A binder for this cysteine methyltransferase from Microbulbifer has to deal with a chemically mixed site, where helix and loops place nonpolar side chains among polar and charged ones. Burying the nonpolar groups is generally favorable, but a polar group that loses its water needs a new partner.

Target sequence: MRKIKSEANDATSRICLALAQVPSGRVVTYGRLAELAGLPRAARLVGQTLRKLPKDTSLPWHRVLNAQGKISLPQPGAQRQIKRLEAEGITLMNGKVDLGIYLWPQEKEL

The starting minibinder, 78 residues in three helices: SKAIYRLMQLIVNAVVGLVAKPIEAGDPRRGRRILRHYVRVLKKRYIRSDFRLFLKFTRRDLKKFLREYRAEMRRRNQ

Predicted complex (target, then binder):
Amino acid sequence: MRKIKSEANDATSRICLALAQVPSGRVVTYGRLAELAGLPRAARLVGQTLRKLPKDTSLPWHRVLNAQGKISLPQPGAQRQIKRLEAEGITLMNGKVDLGIYLWPQEKEL
Amino acid sequence: SKAIYRLMQLIVNAVVGLVAKPIEAGDPRRGRRILRHYVRVLKKRYIRSDFRLFLKFTRRDLKKFLREYRAEMRRRNQ
Repeated sequence: MRKIKSEANDATSRICLALAQVPSGRVVTYGRLAELAGLPRAARLVGQTLRKLPKDTSLPWHRVLNAQGKISLPQPGAQRQIKRLEAEGITLMNGKVDLGIYLWPQEKEL
Repeated sequence: SKAIYRLMQLIVNAVVGLVAKPIEAGDPRRGRRILRHYVRVLKKRYIRSDFRLFLKFTRRDLKKFLREYRAEMRRRNQ
């Protein structure tokens, strides 16, 4: 396989595939998404990759949260993310999503 | 829009890479299982027209991979 040009392109594809799988009404953390992409401990790279996505992307970037279940985007991006999460029936309490309820995948879904 | 085409190409690149690895290792049944898994999951996540783009690009790229892989195996057997 002539894997191309850089591992950055491969990592971007893997992160996008992992993100594309997150269902509506559920969330992942940056670290969990990195694990799903086969890039453990690469949460920072996930964040970098998500920031480069086109503004009109259909990928569910809004479903990605930090390890505390909180939004890490600054305003006004944080408010846009909150709106999208609430539209999917995800409840935020004091700016925090309950990962015990909403984190995907759960053990049994693997 | 161009955004959906680029997104699907990124997703397809990842899926084809994951399918190709076990085939190159001599386990094509594992490759088929991986492909079936992602087809099933992505069918649930995307509208029909976007999913058809995924299938079209995946079929094209896997066909190319298999053609190149089989040609390489023939050279190594000579």

Every structure and every effect on binding here came from computation, not experiment. The starting binder had no reliably predicted pose on the target. Each design was built from, and compared with, the best design so far. Residues belong to the binder unless labelled as the target's.

## Design 1: positions 3, 14 and 38

Ala3→Gln, Ala14→Thr and Tyr38→His together were predicted to hurt binding. Two helix 1 alanines became polar and a helix 2 ring shrank, but neither version had a dependable pose to explain the loss.

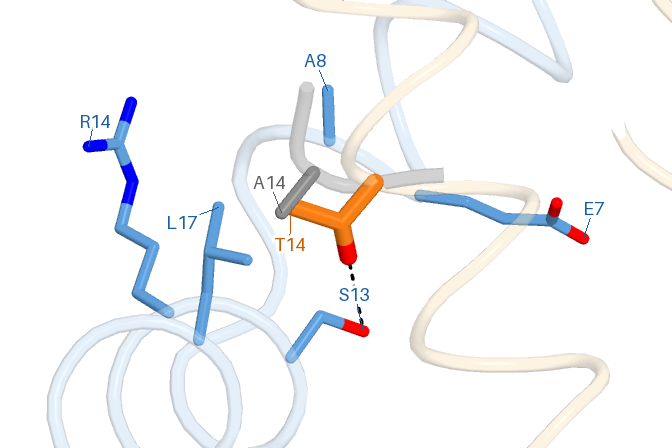
Ala14→Thr near target Ser13, Arg14 and Leu17, with the old side chain gray, the new one orange and target residues blue. Each close-up shows one of several predicted models, with close polar atoms joined by dashes; the text goes by what most predictions agree on, which may be fewer bonds.

## Design 2: positions 10 and 20

According to the prediction, Leu10→Phe with Ala20→Ser made the binder worse at holding the target. Adding a ring and a hydroxyl to helix 1 left the pose uncertain.

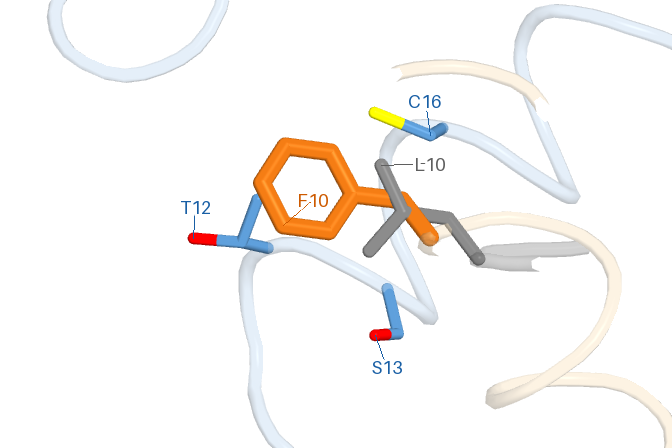
Leu10→Phe beside target Thr12, Ser13 and Cys16.

## Design 3: positions 6, 14 and 17

With Arg6→Met, Ala14→His and Gly17→Trp, the modelled complex was less stable. Helix 1 lost a charge and gained two bulky rings, still without trustworthy contacts to interpret.

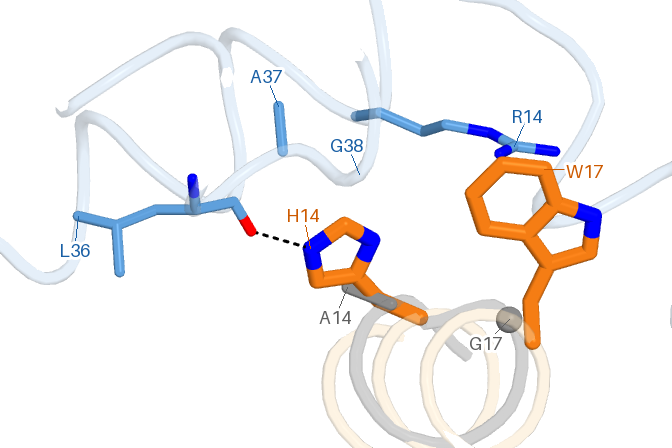
Ala14→His and Gly17→Trp near target Arg14, Leu36 and Ala37, with the old binder laid onto the new pose.

## Design 4: positions 1, 10 and 38

Ser1→Gln, Leu10→Ala and Tyr38→Phe hurt predicted binding. Lengthening the first side chain while trimming one each in helices 1 and 2 gave no clear pose, and the starting sequence stayed in place.

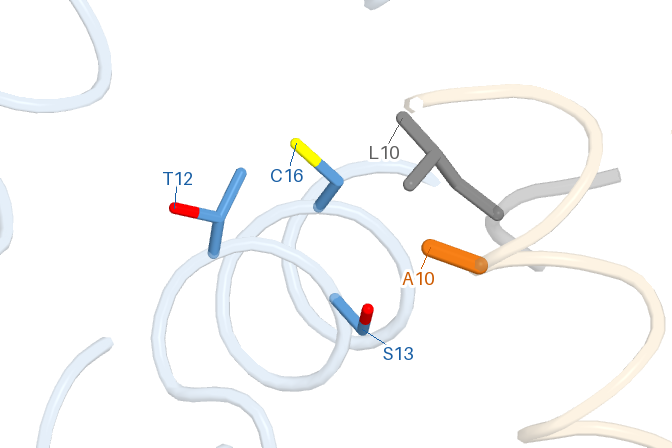
Leu10→Ala beside target Thr12, Ser13 and Cys16.

## Design 5: positions 10, 21 and 69

Leu10→Asn, Lys21→Asp and Tyr69→Phe were predicted to make the binder far better at holding the target. A credible pose appeared. In helix 1, Asn10 lay against target Ser13 and made a backbone hydrogen bond to it, while Asp21 formed a salt bridge with target Lys5. Phe69, in helix 3, had no consistent target contact.

The charge reversal is a plausible cause, since the old Lys21 would have repelled target Lys5, but it was not tested alone. All three mutations were carried forward.

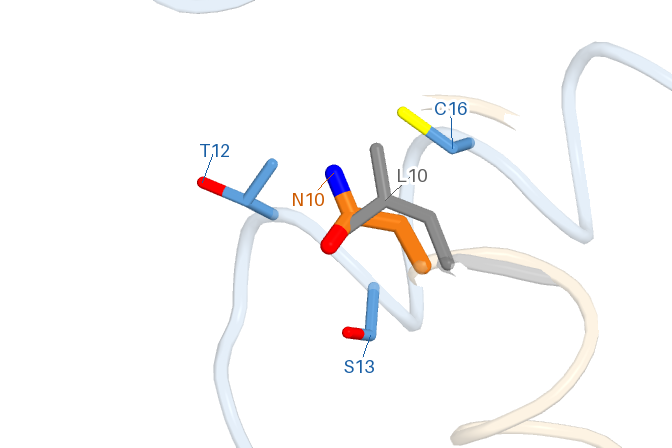
Leu10→Asn beside target Thr12, Ser13 and Cys16.

## Design 6: positions 3 and 42

Once the binder acquired Ala3→Leu and Leu42→Phe, the computed complex was far less stable. Ala3 had rested on target Pro54, and Leu42, in helix 2, on target Ala20. The pose became unreliable, perhaps because one or both spots lacked room for more bulk.

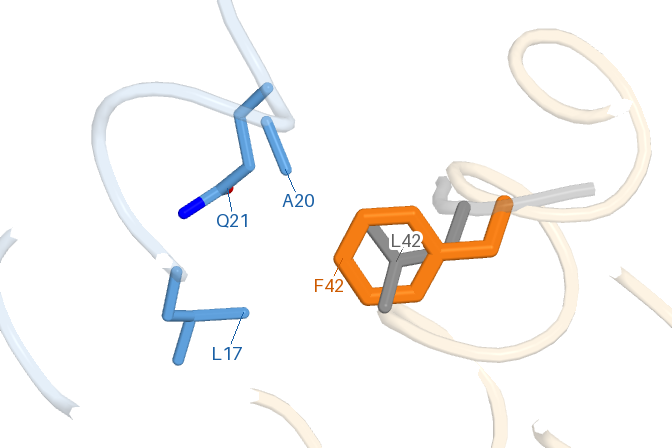
Leu42→Phe near target Leu17, Ala20 and Gln21.

## Design 7: positions 20 and 42

Ala20→Gln with Leu42→Phe badly hurt predicted binding. Binder Ala20 had only grazed target Arg2, whereas Leu42 had sat against the target helix. Losing the pose again with Phe42 casts suspicion on the ring, although it never came alone.

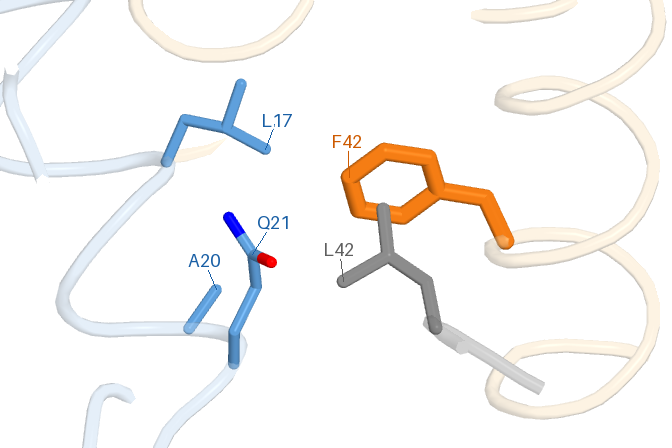
Leu42→Phe, overlaid on the earlier pose, near target Leu17, Ala20 and Gln21.

## Design 8: positions 3 and 42

In the model, Ala3→Ile and Leu42→Arg made the binder far worse at holding the target. Nonpolar contacts with target Pro54 and Ala20 gave way to an unresolved pose. A charge facing alanine's methyl group could be costly, as could branching at position 3.

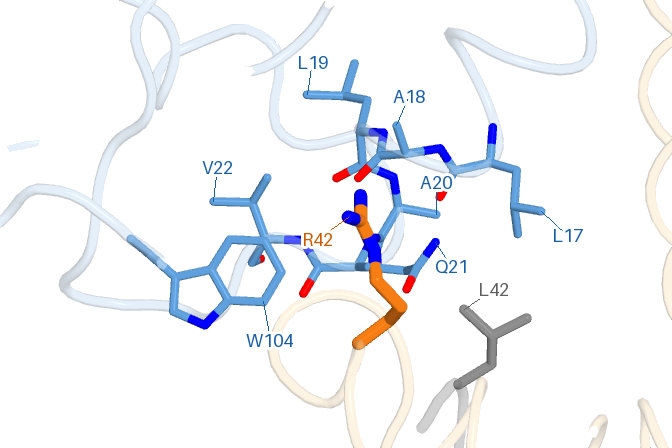
Leu42→Arg, overlaid on the earlier pose, near target Leu17, Ala20, Gln21 and Trp104.

## Design 9: positions 21 and 38

With Asp21→Ala and Tyr38→His, the predicted complex was much less stable. Alanine could not keep the salt bridge to target Lys5, and histidine offered a smaller, more polar ring where tyrosine had covered target Leu17 and Gln21. Either change might explain why no firm pose remained.

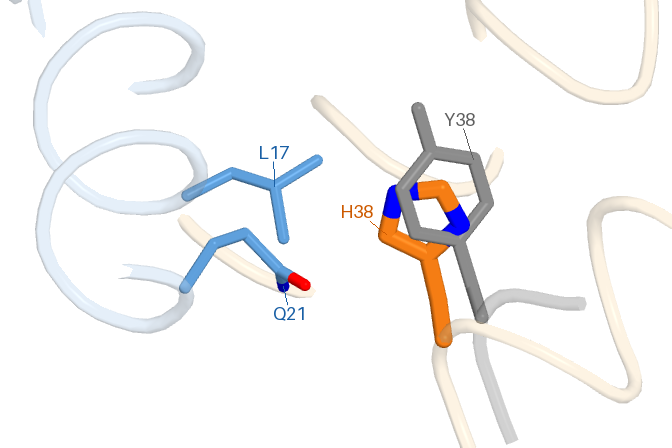
Tyr38→His beside target Leu17 and Gln21.

## Design 10: positions 20, 38 and 65

Ala20→Gly, Tyr38→Phe and Phe65→Tyr were computed to hurt binding severely. The pose was lost, though only Tyr38 had made substantial contact, with target Leu17 and Gln21. Its hydroxyl may matter, but glycine could also have loosened helix 1, or Tyr65 disturbed helix 3.

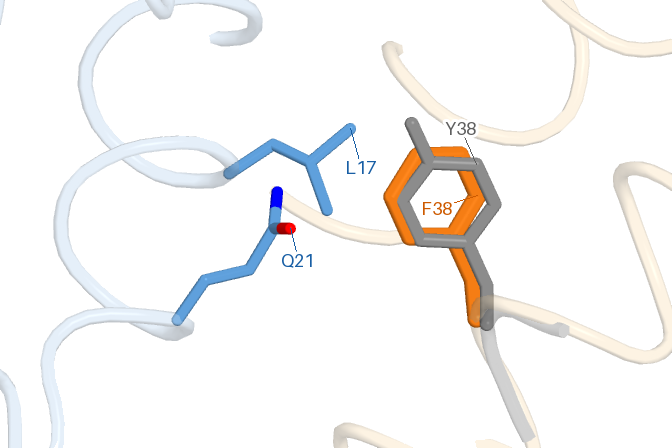
Tyr38→Phe beside target Leu17 and Gln21.

## Design 11: positions 3 and 7

According to the prediction, Ala3→Trp and Leu7→Ile left the binder far worse at holding the target. Ala3 had touched target Pro54, and Leu7 had nestled among target Cys16, Leu53, Pro54 and Leu59. No dependable pose survived, possibly because the large indole or the β-branched isoleucine fitted poorly against this loop.

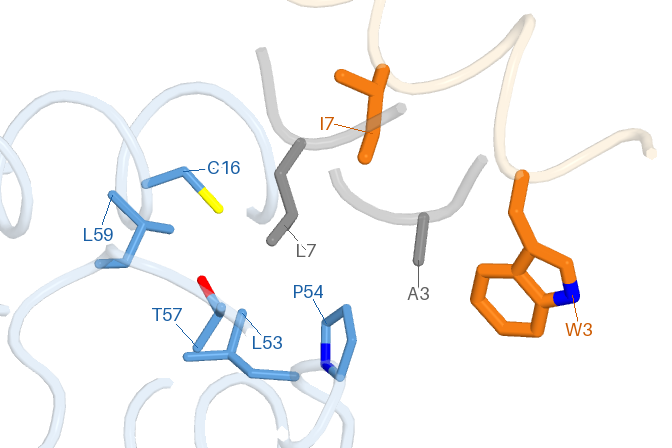
Leu7→Ile and Ala3→Trp, overlaid on the earlier pose, near target Cys16, Leu53, Pro54 and Leu59.

## Design 12: positions 4, 11 and 45

With Ile4→Lys, Ile11→Val and Arg45→Ala, the modelled complex was about as stable as before. Ile4 had leaned on target Asp56 and Thr57; lysine kept the former and hydrogen-bonded to its backbone. Val11 retained target Cys16 but lost target Leu17. Ala45 touched target Ala20, giving up arginine's contacts with target Gln21 and Pro23.

Elsewhere, Ser1 gained a hydrogen bond to target Asp56, and Tyr46 reached target Ser58 and Leu59. Gains and losses seemingly cancelled, and the mutations were not kept.

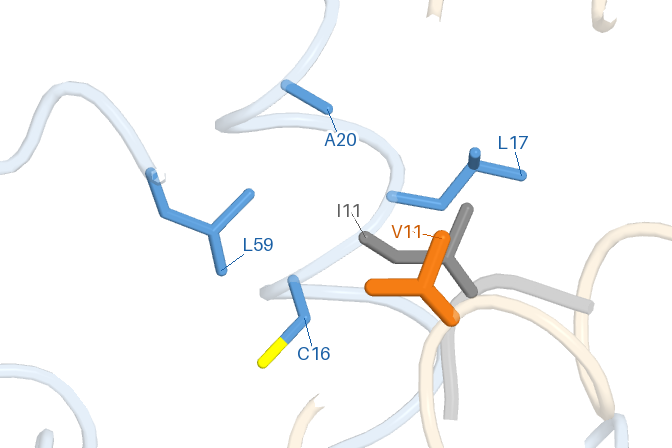
Ile11→Val among target Cys16, Leu17, Ala20 and Leu59.

## Design 13: positions 4 and 10

Ile4→Gln with Asn10→Leu greatly helped predicted binding. Gln4 merely brushed target Asp56, Leu10 made the same contacts with target Ser13 as asparagine had, and Leu7 lost target Leu53. These contacts do not explain the gain, though leucine's stronger helix preference may have contributed. Both mutations were carried forward.

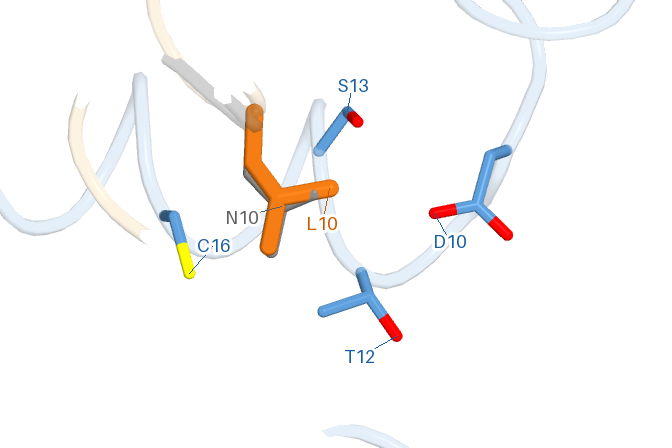
Asn10→Leu near target Asp10, Thr12, Ser13 and Cys16.

## Design 14: positions 38 and 42

Tyr38→Phe and Leu42→Pro were predicted to make the binder far worse at holding the target. The original pair had covered target Leu17, Ala20 and Gln21, and the variant had no convincing pose. Proline lacks a backbone NH and may have distorted helix 2, though the missing hydroxyl could also have counted.

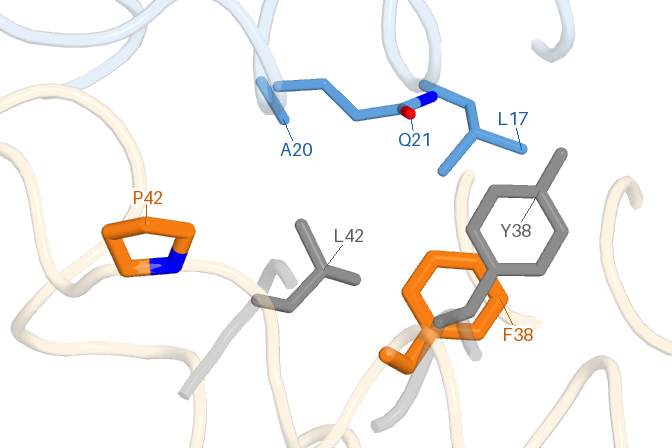
Tyr38→Phe and Leu42→Pro, overlaid on the earlier pose, near target Leu17, Ala20 and Gln21.

## Design 15: positions 10, 14 and 72

After Leu10→Phe, Ala14→Ile and Glu72→Asp, the computed complex was far less stable. Leu10 had met target Ser13, Ala14 had tucked against target Ser13, Arg14 and Leu17, and Glu72 had skimmed target Met1. The pose became uncertain, plausibly through crowding where the two helices meet.

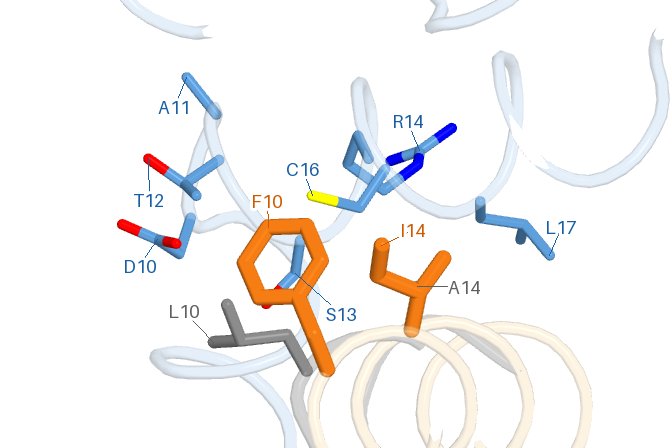
Ala14→Ile and Leu10→Phe, overlaid on the earlier pose, near target Ser13, Arg14, Cys16 and Leu17.

## Design 16: positions 4 and 7

Gln4→Ile with Leu7→Asp helped predicted binding. Position 4 traded a faint contact with target Asp56 for one with target Ser58. Leu7 had rested on target Leu59; aspartate kept that contact and hydrogen-bonded to target Thr57 and Ser58, including the latter's backbone. A carboxylate probably suits this loop because it can accept bonds from both hydroxyls and backbone NH groups.

Arg6 also gained contact with target Pro54 and a salt bridge to target Asp56, and Ala3 shifted from the former to the latter. Leu10 lost its packing against target Ser13, and Ile11 against target Cys16. Both mutations were kept.

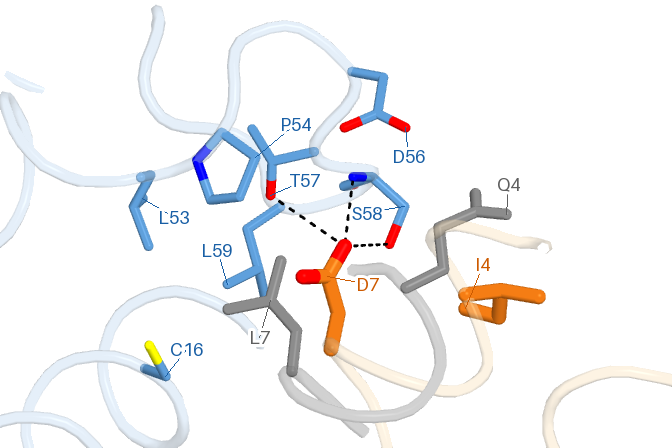
Leu7→Asp and Gln4→Ile beside target Asp56, Thr57, Ser58 and Leu59.

## Design 17: positions 6, 45 and 73

In the prediction, Arg6→Tyr, Arg45→Tyr and Met73→Thr made the binder far worse at holding the target. Tyr6 stayed on target Pro54 but lost the salt bridge to target Asp56. Tyr45 left target Gln21 and Pro23 for target Ala20 and a hydrogen bond to the backbone of target Ser58. Position 73 had no lasting contact either way.

Ile11 and Tyr46 also lost target Ala20, and Tyr38 lost target Gln21. New packing by Ile11 and Leu42 apparently did not compensate.

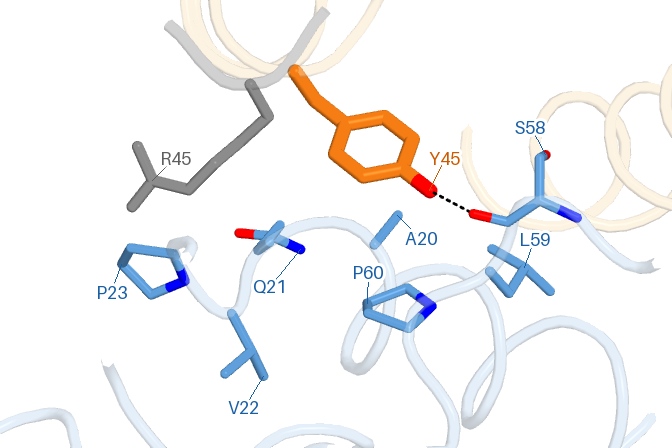
Arg45→Tyr near target Ala20, Gln21, Pro23 and Ser58.

## What this target wants

The best design overall was design 16: SKAIYRDMQLIVNAVVGLVADPIEAGDPRRGRRILRHYVRVLKKRYIRSDFRLFLKFTRRDLKKFLREFRAEMRRRNQ

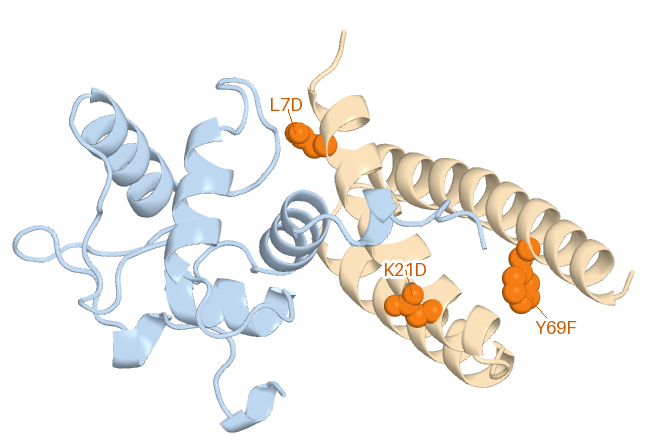
The final complex, with the target pale blue, the binder pale orange and side chains that differ from the start as orange spheres.

Its predicted binding was far better than the start's, with a confidently modelled interface. Positions 4 and 10 had reverted, leaving Leu7→Asp, Lys21→Asp and Tyr69→Phe as the net mutations.

The predictions favor a nonpolar middle with polar anchors at both ends of helix 1. Leu10, Ile11, a small Ala14, Val15 and Leu18 lined the target helix from Ser13 to Ala20. At one end, Asp7 hydrogen-bonded to target Thr57 and Ser58 while Arg6 paired with target Asp56. At the other, Asp21 paired with target Lys5. Tyr38, Val41 and Arg45 in helix 2 covered target Gln21.

They disfavor extra bulk at positions 3 and 14, phenylalanine at 10, a ring or positive charge at 42, replacing Tyr38, and removing either salt bridge. Each of those came with other mutations, so treat them as warnings rather than isolated effects.